A binder at this site had to fit a short helix, neighbouring strands and the loops around them, where nonpolar side chains lay among acidic and basic ones. The problem was to cover the greasy parts without leaving polar groups buried and unpaired. The target was a DUF4920 domain-containing protein from a Bacteroidota bacterium, and the binder was a nanobody. Every structure and binding effect described here was predicted by computation, not measured.

Target sequence: MKKILILFAALAAFTACEKKLPSTGTFGDQSVTADAATPIAEFMATATEAEKTGKVTGTITKVCQSKGCWFNLDLGSDKYVRIITKDHSFSIPKDASGKTAIAQGVLRTKTTDVERLKHLAEDEGKSKEDIAKITEPKVEYEFEATGVIIK

Starting nanobody: QVQLVESGGGLVQAGGSLRLSCAASGLTSSIVIMGWFRQAPGKEREFVAAITSDGTAYYADSVKGRFTISRDNSKNTQYLQMNSLKPEDTAVYYCAAISIEVTPPPSLPIYWGQGTQVTVSS

In silico complex, binder last:
């Protein structure tokens, strides 16, 4: 009986290594808790230009099917926010769409200056006419998570 | 790809009212959040109010019950109704929008208006 249970546990561990991650649990920083999370839309709407550290919650609409290093939280009306794992240091289960996420992290602004934007457009093969239209820097939000609970 | 133009600022007596407008143009269907921030002389820019594309509104504690944010989808315009104005509300008010660009890589660009002065005299 105990030898059979040990064998089943070893086989389960072996098969778990060959299967998808569970679609719920805690990923990344294991100390993250579910309490005091702010809806992602409210968190973003109240952010200043400075960094904002906090804990957000929302419904997952999509997960990166390559390495599981990002996921989207629903904002309604087919809109979303992309959440990126810090330094790609952990993965999210690829089958977590439709579940609730709680993410601890930092919302930052990222500014790309005109010179850099023009360089990227040249690398993408944009026309000289399209490149000449790039006259303003691009400022955008990015949320980088250190720990994620998926329910 | 989104441009924002504020209007409606001015001088008003304490206890009075003003309505600010922010007209959006360009790829307005990409906007996920619109809102207002303000900056008084010598202070950092602070959040005032915001409205999501589904119509949910958020307010700073200092303006709750006095300010109302709304939107007119037919004109791509949002409004900030400011009632019971106080001298502490004196600031430059900025319209802001957060958009989503779904072309890979997806991004969340932030757009700002030029600002409109609100002055509340005692």
């Amino acid at each position: 009986m105990k030898k059979i249970l040990i064998l089943f546990a070893a086989l389960a561990a072996f098969t778990a290594c060959e299967k998808k991650l569970p679609s719920t649990g805690t990923f990344g920083d294991q100390s993250v808790t579910a309490d005091a999370a702010t809806p992602i839309a409210e968190f973003m709407a109240t952010a200043t230009e400075a960094e904002k550290t906090g804990k957000v919650t929302g419904t997952i609409t999509k997960v990166c099917q390559s390495k599981g290093c990002w996921f989207n939280l629903d904002l309604g009306s087919d809109k979303y926010v992309r959440i990126i794992t810090k330094d790609h240091s952990f993965s999210i289960p690829k089958d977590a769409s439709g579940k609730t996420a709680i993410a601890q992290g930092v919302l930052r602004t990222k500014t790309t200056d005109v010179e850099r934007l023009k360089h990227l457009a040249e690398d993408e093969g944009k026309s000289k006419e399209d490149i000449a239209k790039i006259t303003e820097p691009k400022v955008e939000y990015e949320f980088e998570a250190t720990g994620v609970i998926i329910k | 790809q989104v441009q924002l133009v504020e209007s409606g600022g001015g001088l008003v007596q304490a206890g009075g009212s003003l309505r600010l407008s922010c007209a959006a143009s360009g790829l307005t269907s990409s906007i996920v959040i619109m809102g207002w921030f303000r900056q008084a002389p010598g202070k950092e820019r602070e959040f005032v109010a915001a409205i999501t594309s589904d119509g949910t509104a958020y307010y700073a504690d200092s303006v709750k019950g006095r300010f109302t944010i709304s939107r007119d989808n037919s004109k791509n315009t949002q409004y900030l109704q400011m009632n019971s104005l106080k001298p502490e509300d004196t600031a430059v008010y900025y319209c802001a929008a957060i958009s989503i660009e779904v072309t890979p890589p997806p991004s969340l660009p932030i757009y700002w208006g030029q600002g409109t002065q609100v002055t509340v005299s005692s």

Residues are numbered sequentially along each chain, not by an antibody scheme.

The first variant carried I33F in CDR1, where isoleucine rested against A41, M44 and A45 of the target helix. The edit was predicted to be deleterious. The variant could not be placed reliably on the target, perhaps because the ring was too bulky for that space. The starting design remained the running best.

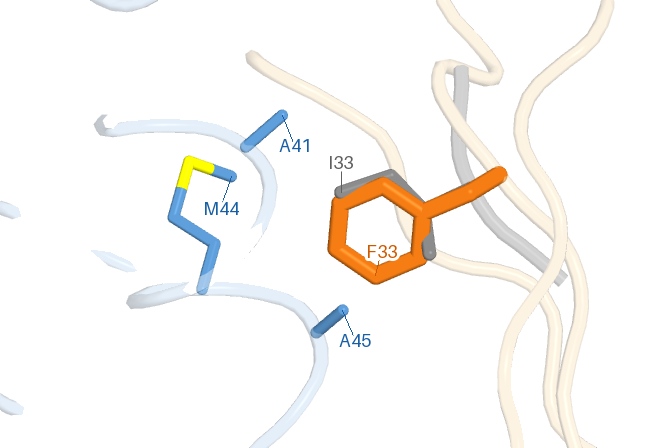
I33F laid onto the earlier pose beside target A41, M44 and A45, with the old side chain gray, the new one orange and target residues blue. Only one of the repeated predictions is pictured each time, with dashes for its possible hydrogen bonds; the discussion ignores those that don't recur across predictions.

P109R and I110R were made together in CDR3. P109 only grazed target K138, V139 and E140, while I110 lay along target V139 to Y141 and shared a backbone hydrogen bond with V139. The pair was predicted to strengthen binding greatly and became the running best. The pose shifted: R110 hydrogen-bonded to the backbone of target M44, A45 and A47 and leaned on T48, while R109 brushed target E136 to K138. R110 plausibly satisfied exposed carbonyls at the end of the helix, although this variant could not divide the credit between the edits.

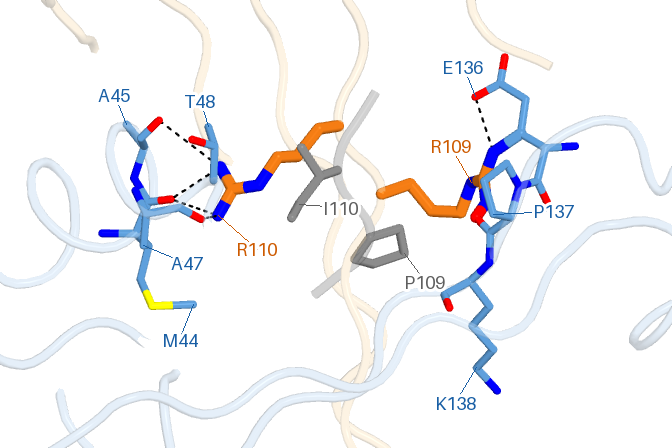
I110R and P109R with target M44, A45, A47, T48 and E136 to K138.

R110L put leucine in place of the arginine bonded to the target backbone at M44, A45 and A47. This variant was expected to be a far weaker binder and was dropped. No dependable pose emerged, consistent with leucine's side chain being unable to donate hydrogen bonds.

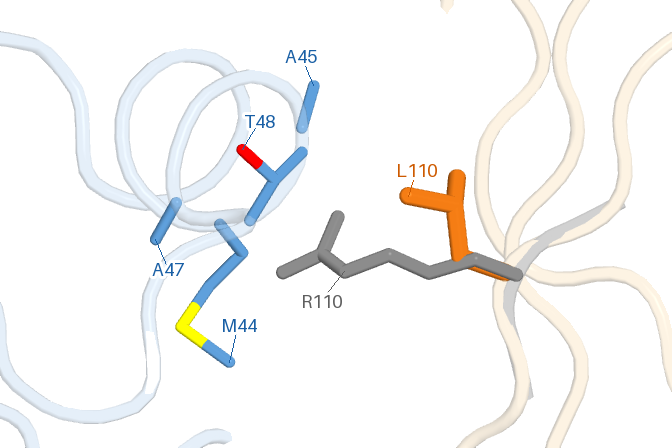
R110L laid onto the earlier pose, with target M44, A45, A47 and T48.

P105M replaced a CDR3 proline that sat against target E140. The edit was predicted to be beneficial and was carried forward. Methionine touched the same glutamate, so the contacts did not explain the gain.

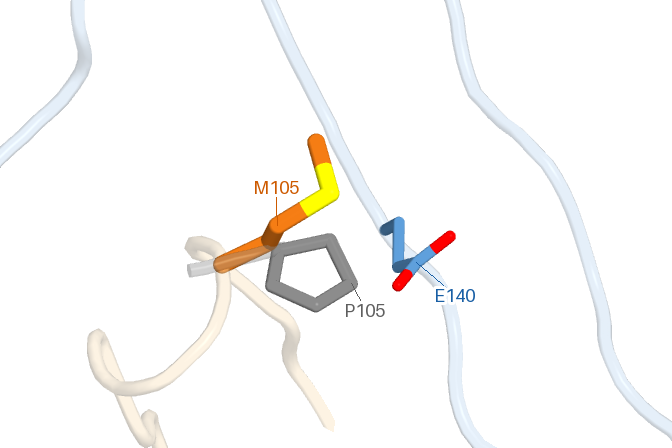
P105M beside target E140.

With M105 in place, R110L was tried again, removing the same bonds to the end of the target helix. It was predicted to be strongly deleterious, and arginine stayed. The pose was again uncertain, suggesting that M105 could not compensate for those bonds.

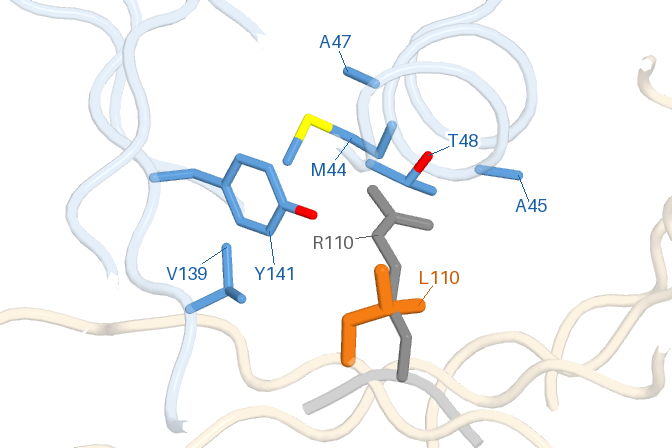
R110L with target M44, A45, A47, T48, V139 and Y141.

The next variant combined I98T and S107R in CDR3, where I98 touched target A45 and S107 lay against target K138 and E140. It was predicted to weaken binding sharply, and neither edit was kept. T98 only skimmed target M44, R107 retained the E140 contact, and binder P106 lost its backbone hydrogen bond with target Y141. Poorer nonpolar packing, disturbed strand pairing or both could have been responsible.

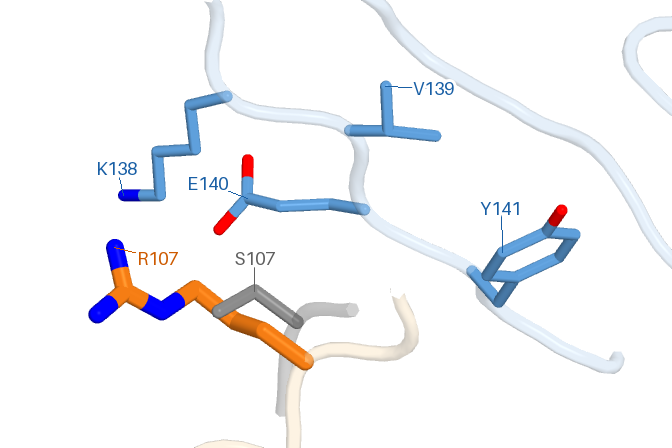
S107R with target K138 to Y141.

In CDR2, Y58Q exchanged a tyrosine that covered target P39, A41 and E42. A weaker binder was expected, so tyrosine stayed. Glutamine reached P39 and E42 but not A41, and binder D54 came close to target D74. Reduced coverage of the helix and repulsion between the two acids were plausible costs.

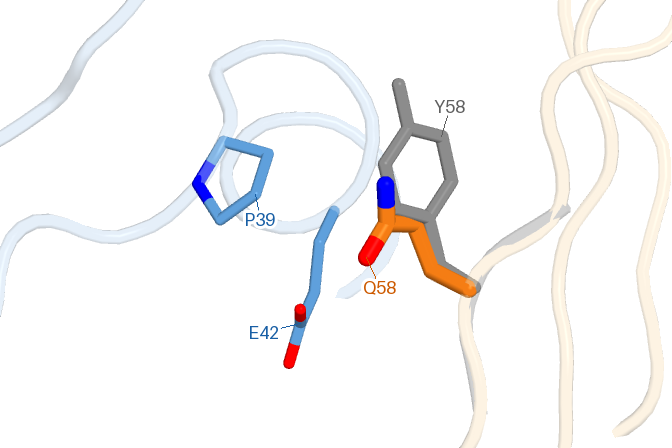
Y58Q with target P39 and E42, the old binder laid onto the new pose.

V102I and Y111R were paired in CDR3. V102 rested on target K79 and Y80, whereas Y111 had no consistent partner. The combination was predicted to be neutral, leaving the running best unchanged. R111 formed a salt bridge with target E136, but I102 made no lasting contact. A gain and a loss may have cancelled, or neither may have mattered much.

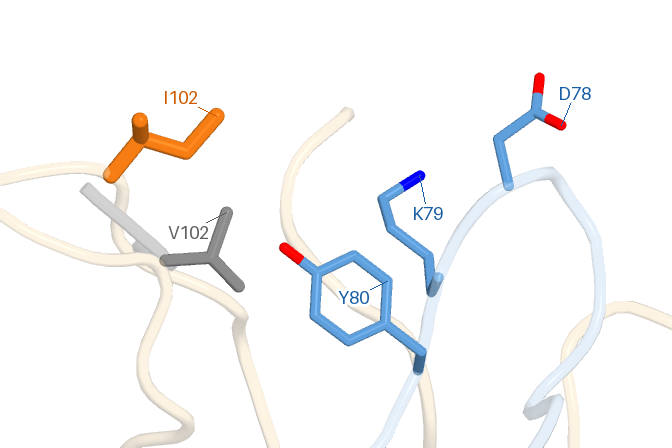
V102I with target D78, K79 and Y80.

S107F and R109M altered the CDR3 serine beside target K138 and E140 and the arginine against target E136. Together they were predicted to be highly deleterious and were discarded. F107 added a contact with target L117, and M109 moved to target V139 and E140. However, the hydrogen bonds from binder P106 to target Y141 and from binder R110 to target A45 disappeared. The new packing apparently did not repay these losses, though neither edit could be blamed alone.

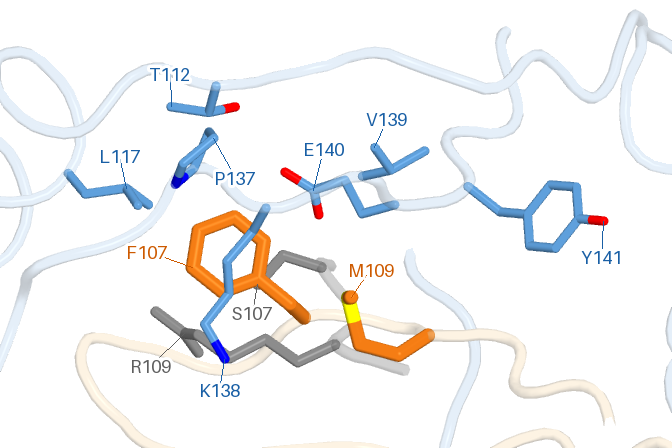
S107F and R109M with target T112, L117 and P137 to Y141.

S107T added just a methyl group to the serine lying against target K138 and E140. The result was expected to be a much weaker binder, and serine was retained. Threonine made only glancing contact with target K138 and V139. Its branched side chain may have kept the loop from settling against the strand.

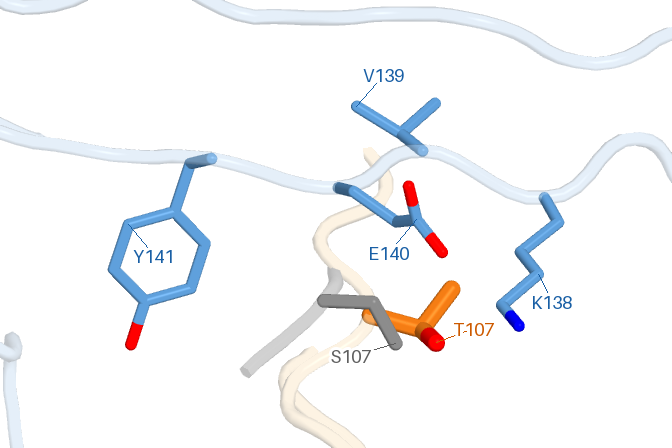
S107T with target K138 to Y141.

R110V placed a short, branched residue where arginine had touched target T48 and bonded to the nearby backbone. It was predicted to weaken binding severely and was set aside. As with leucine, no trustworthy pose was found, which again pointed to a need for arginine's reach and hydrogen-bond donors.

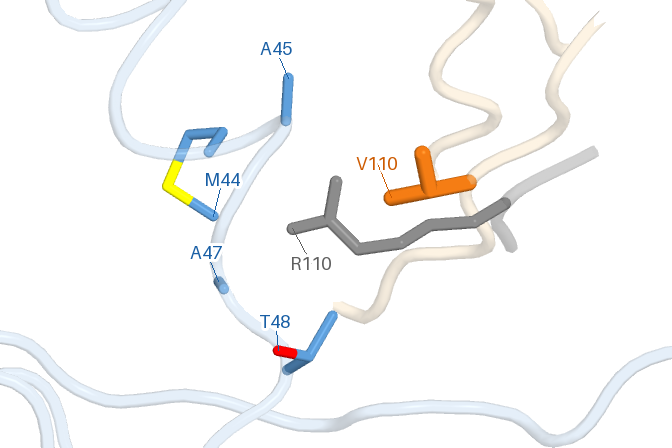
R110V with target M44, A45, A47 and T48.

L108F enlarged a CDR3 leucine that contacted target V139 and Y141 and paired with the backbone of V139. This edit was predicted to strengthen binding and joined the running best. Phenylalanine kept those interactions and also reached target M44, A47 and T48, while binder I33 gained contact with M44 and A45. The ring probably filled the space between helix and strand better, outweighing the loss of binder R110's hydrogen bond to M44.

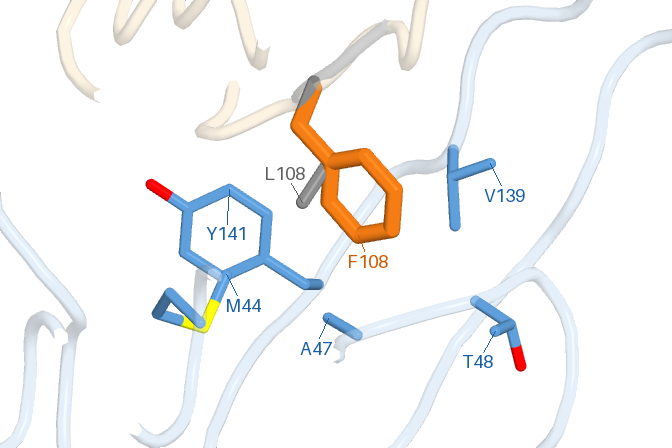
L108F with target M44, A47, T48, V139 and Y141.

I33G was then combined with F108L. I33 lay on target A41, M44 and A45, and F108 spanned helix and strand. The variant was expected to be a far weaker binder and was not adopted. Glycine had no stable contact, and leucine held only target V139 and Y141. Undoing the previous gain likely explained part of the drop, and its size suggested that losing the isoleucine also mattered.

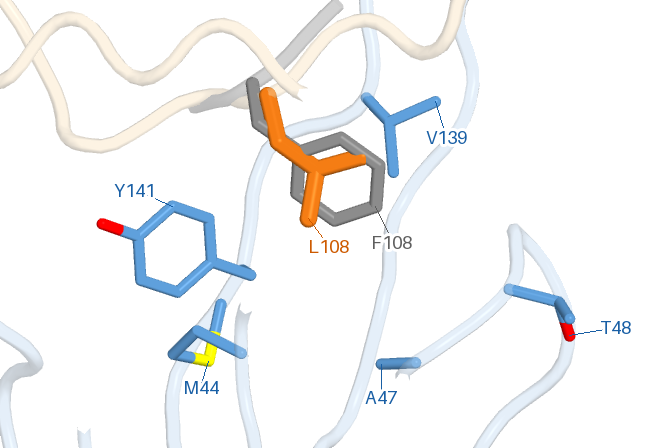
F108L with target M44, A47, T48, V139 and Y141.

S107W introduced tryptophan where the CDR3 serine met target K138 and E140. The edit was predicted to be strongly deleterious and was rejected. Tryptophan touched both residues, but binder V32 and I33 lost contact with target L75 and M44, respectively. Accommodating its bulk may have displaced CDR1.

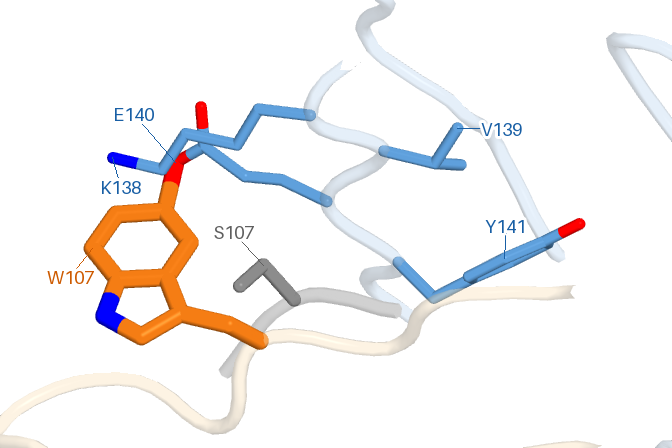
S107W with target K138 to Y141.

R109L removed the charge from a CDR3 residue resting against target E136 and K138. It was predicted to weaken binding greatly, so arginine remained. Leucine found no steady partner, and binder I100 lost its backbone hydrogen bond to target K79. A long, positive side chain near the acidic E136 may have helped seat the loop, although no salt bridge was modelled there.

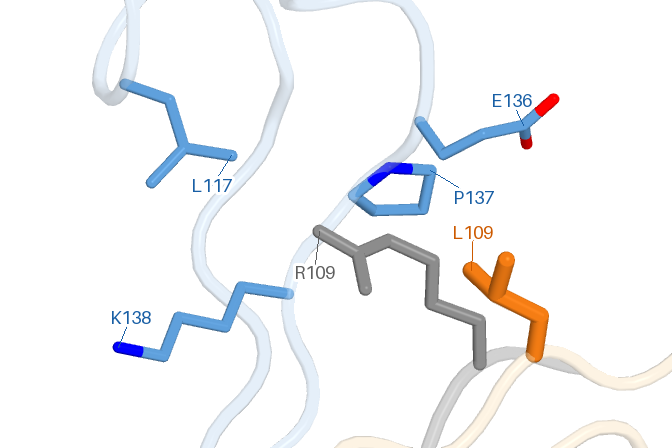
R109L with target L117, E136, P137 and K138.

The best design overall was the L108F variant, which also carried P105M, P109R and I110R. It was expected to be a far stronger binder than the start, and its interface was predicted with confidence.

Final nanobody: QVQLVESGGGLVQAGGSLRLSCAASGLTSSIVIMGWFRQAPGKEREFVAAITSDGTAYYADSVKGRFTISRDNSKNTQYLQMNSLKPEDTAVYYCAAISIEVTPMPSFRRYWGQGTQVTVSS

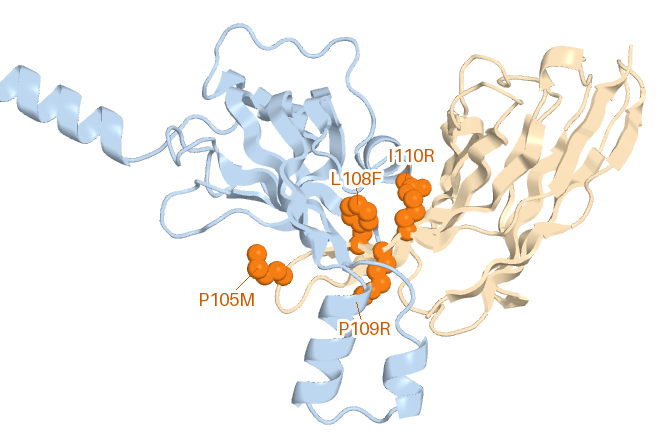
The final complex, with the target pale blue, the binder pale orange and side chains that differ from the start as orange spheres.

The predictions favored a binder whose CDR3 tied the target's helix to its strand. Binder R110 supplied hydrogen bonds to the backbone at the helix end, F108 set an aromatic ring between target M44 and Y141, and the backbones of binder P106 and F108 paired with target Y141 and V139. Around this core, the preferred binder residues were a small serine at 107, arginine at 109, a medium-sized aliphatic side chain at 33 and tyrosine at 58. Methionine was favored over proline at 105 for reasons that remained unclear. The changes to avoid were aliphatic replacements for either arginine, larger residues at 107, phenylalanine and probably glycine at 33, and glutamine at 58.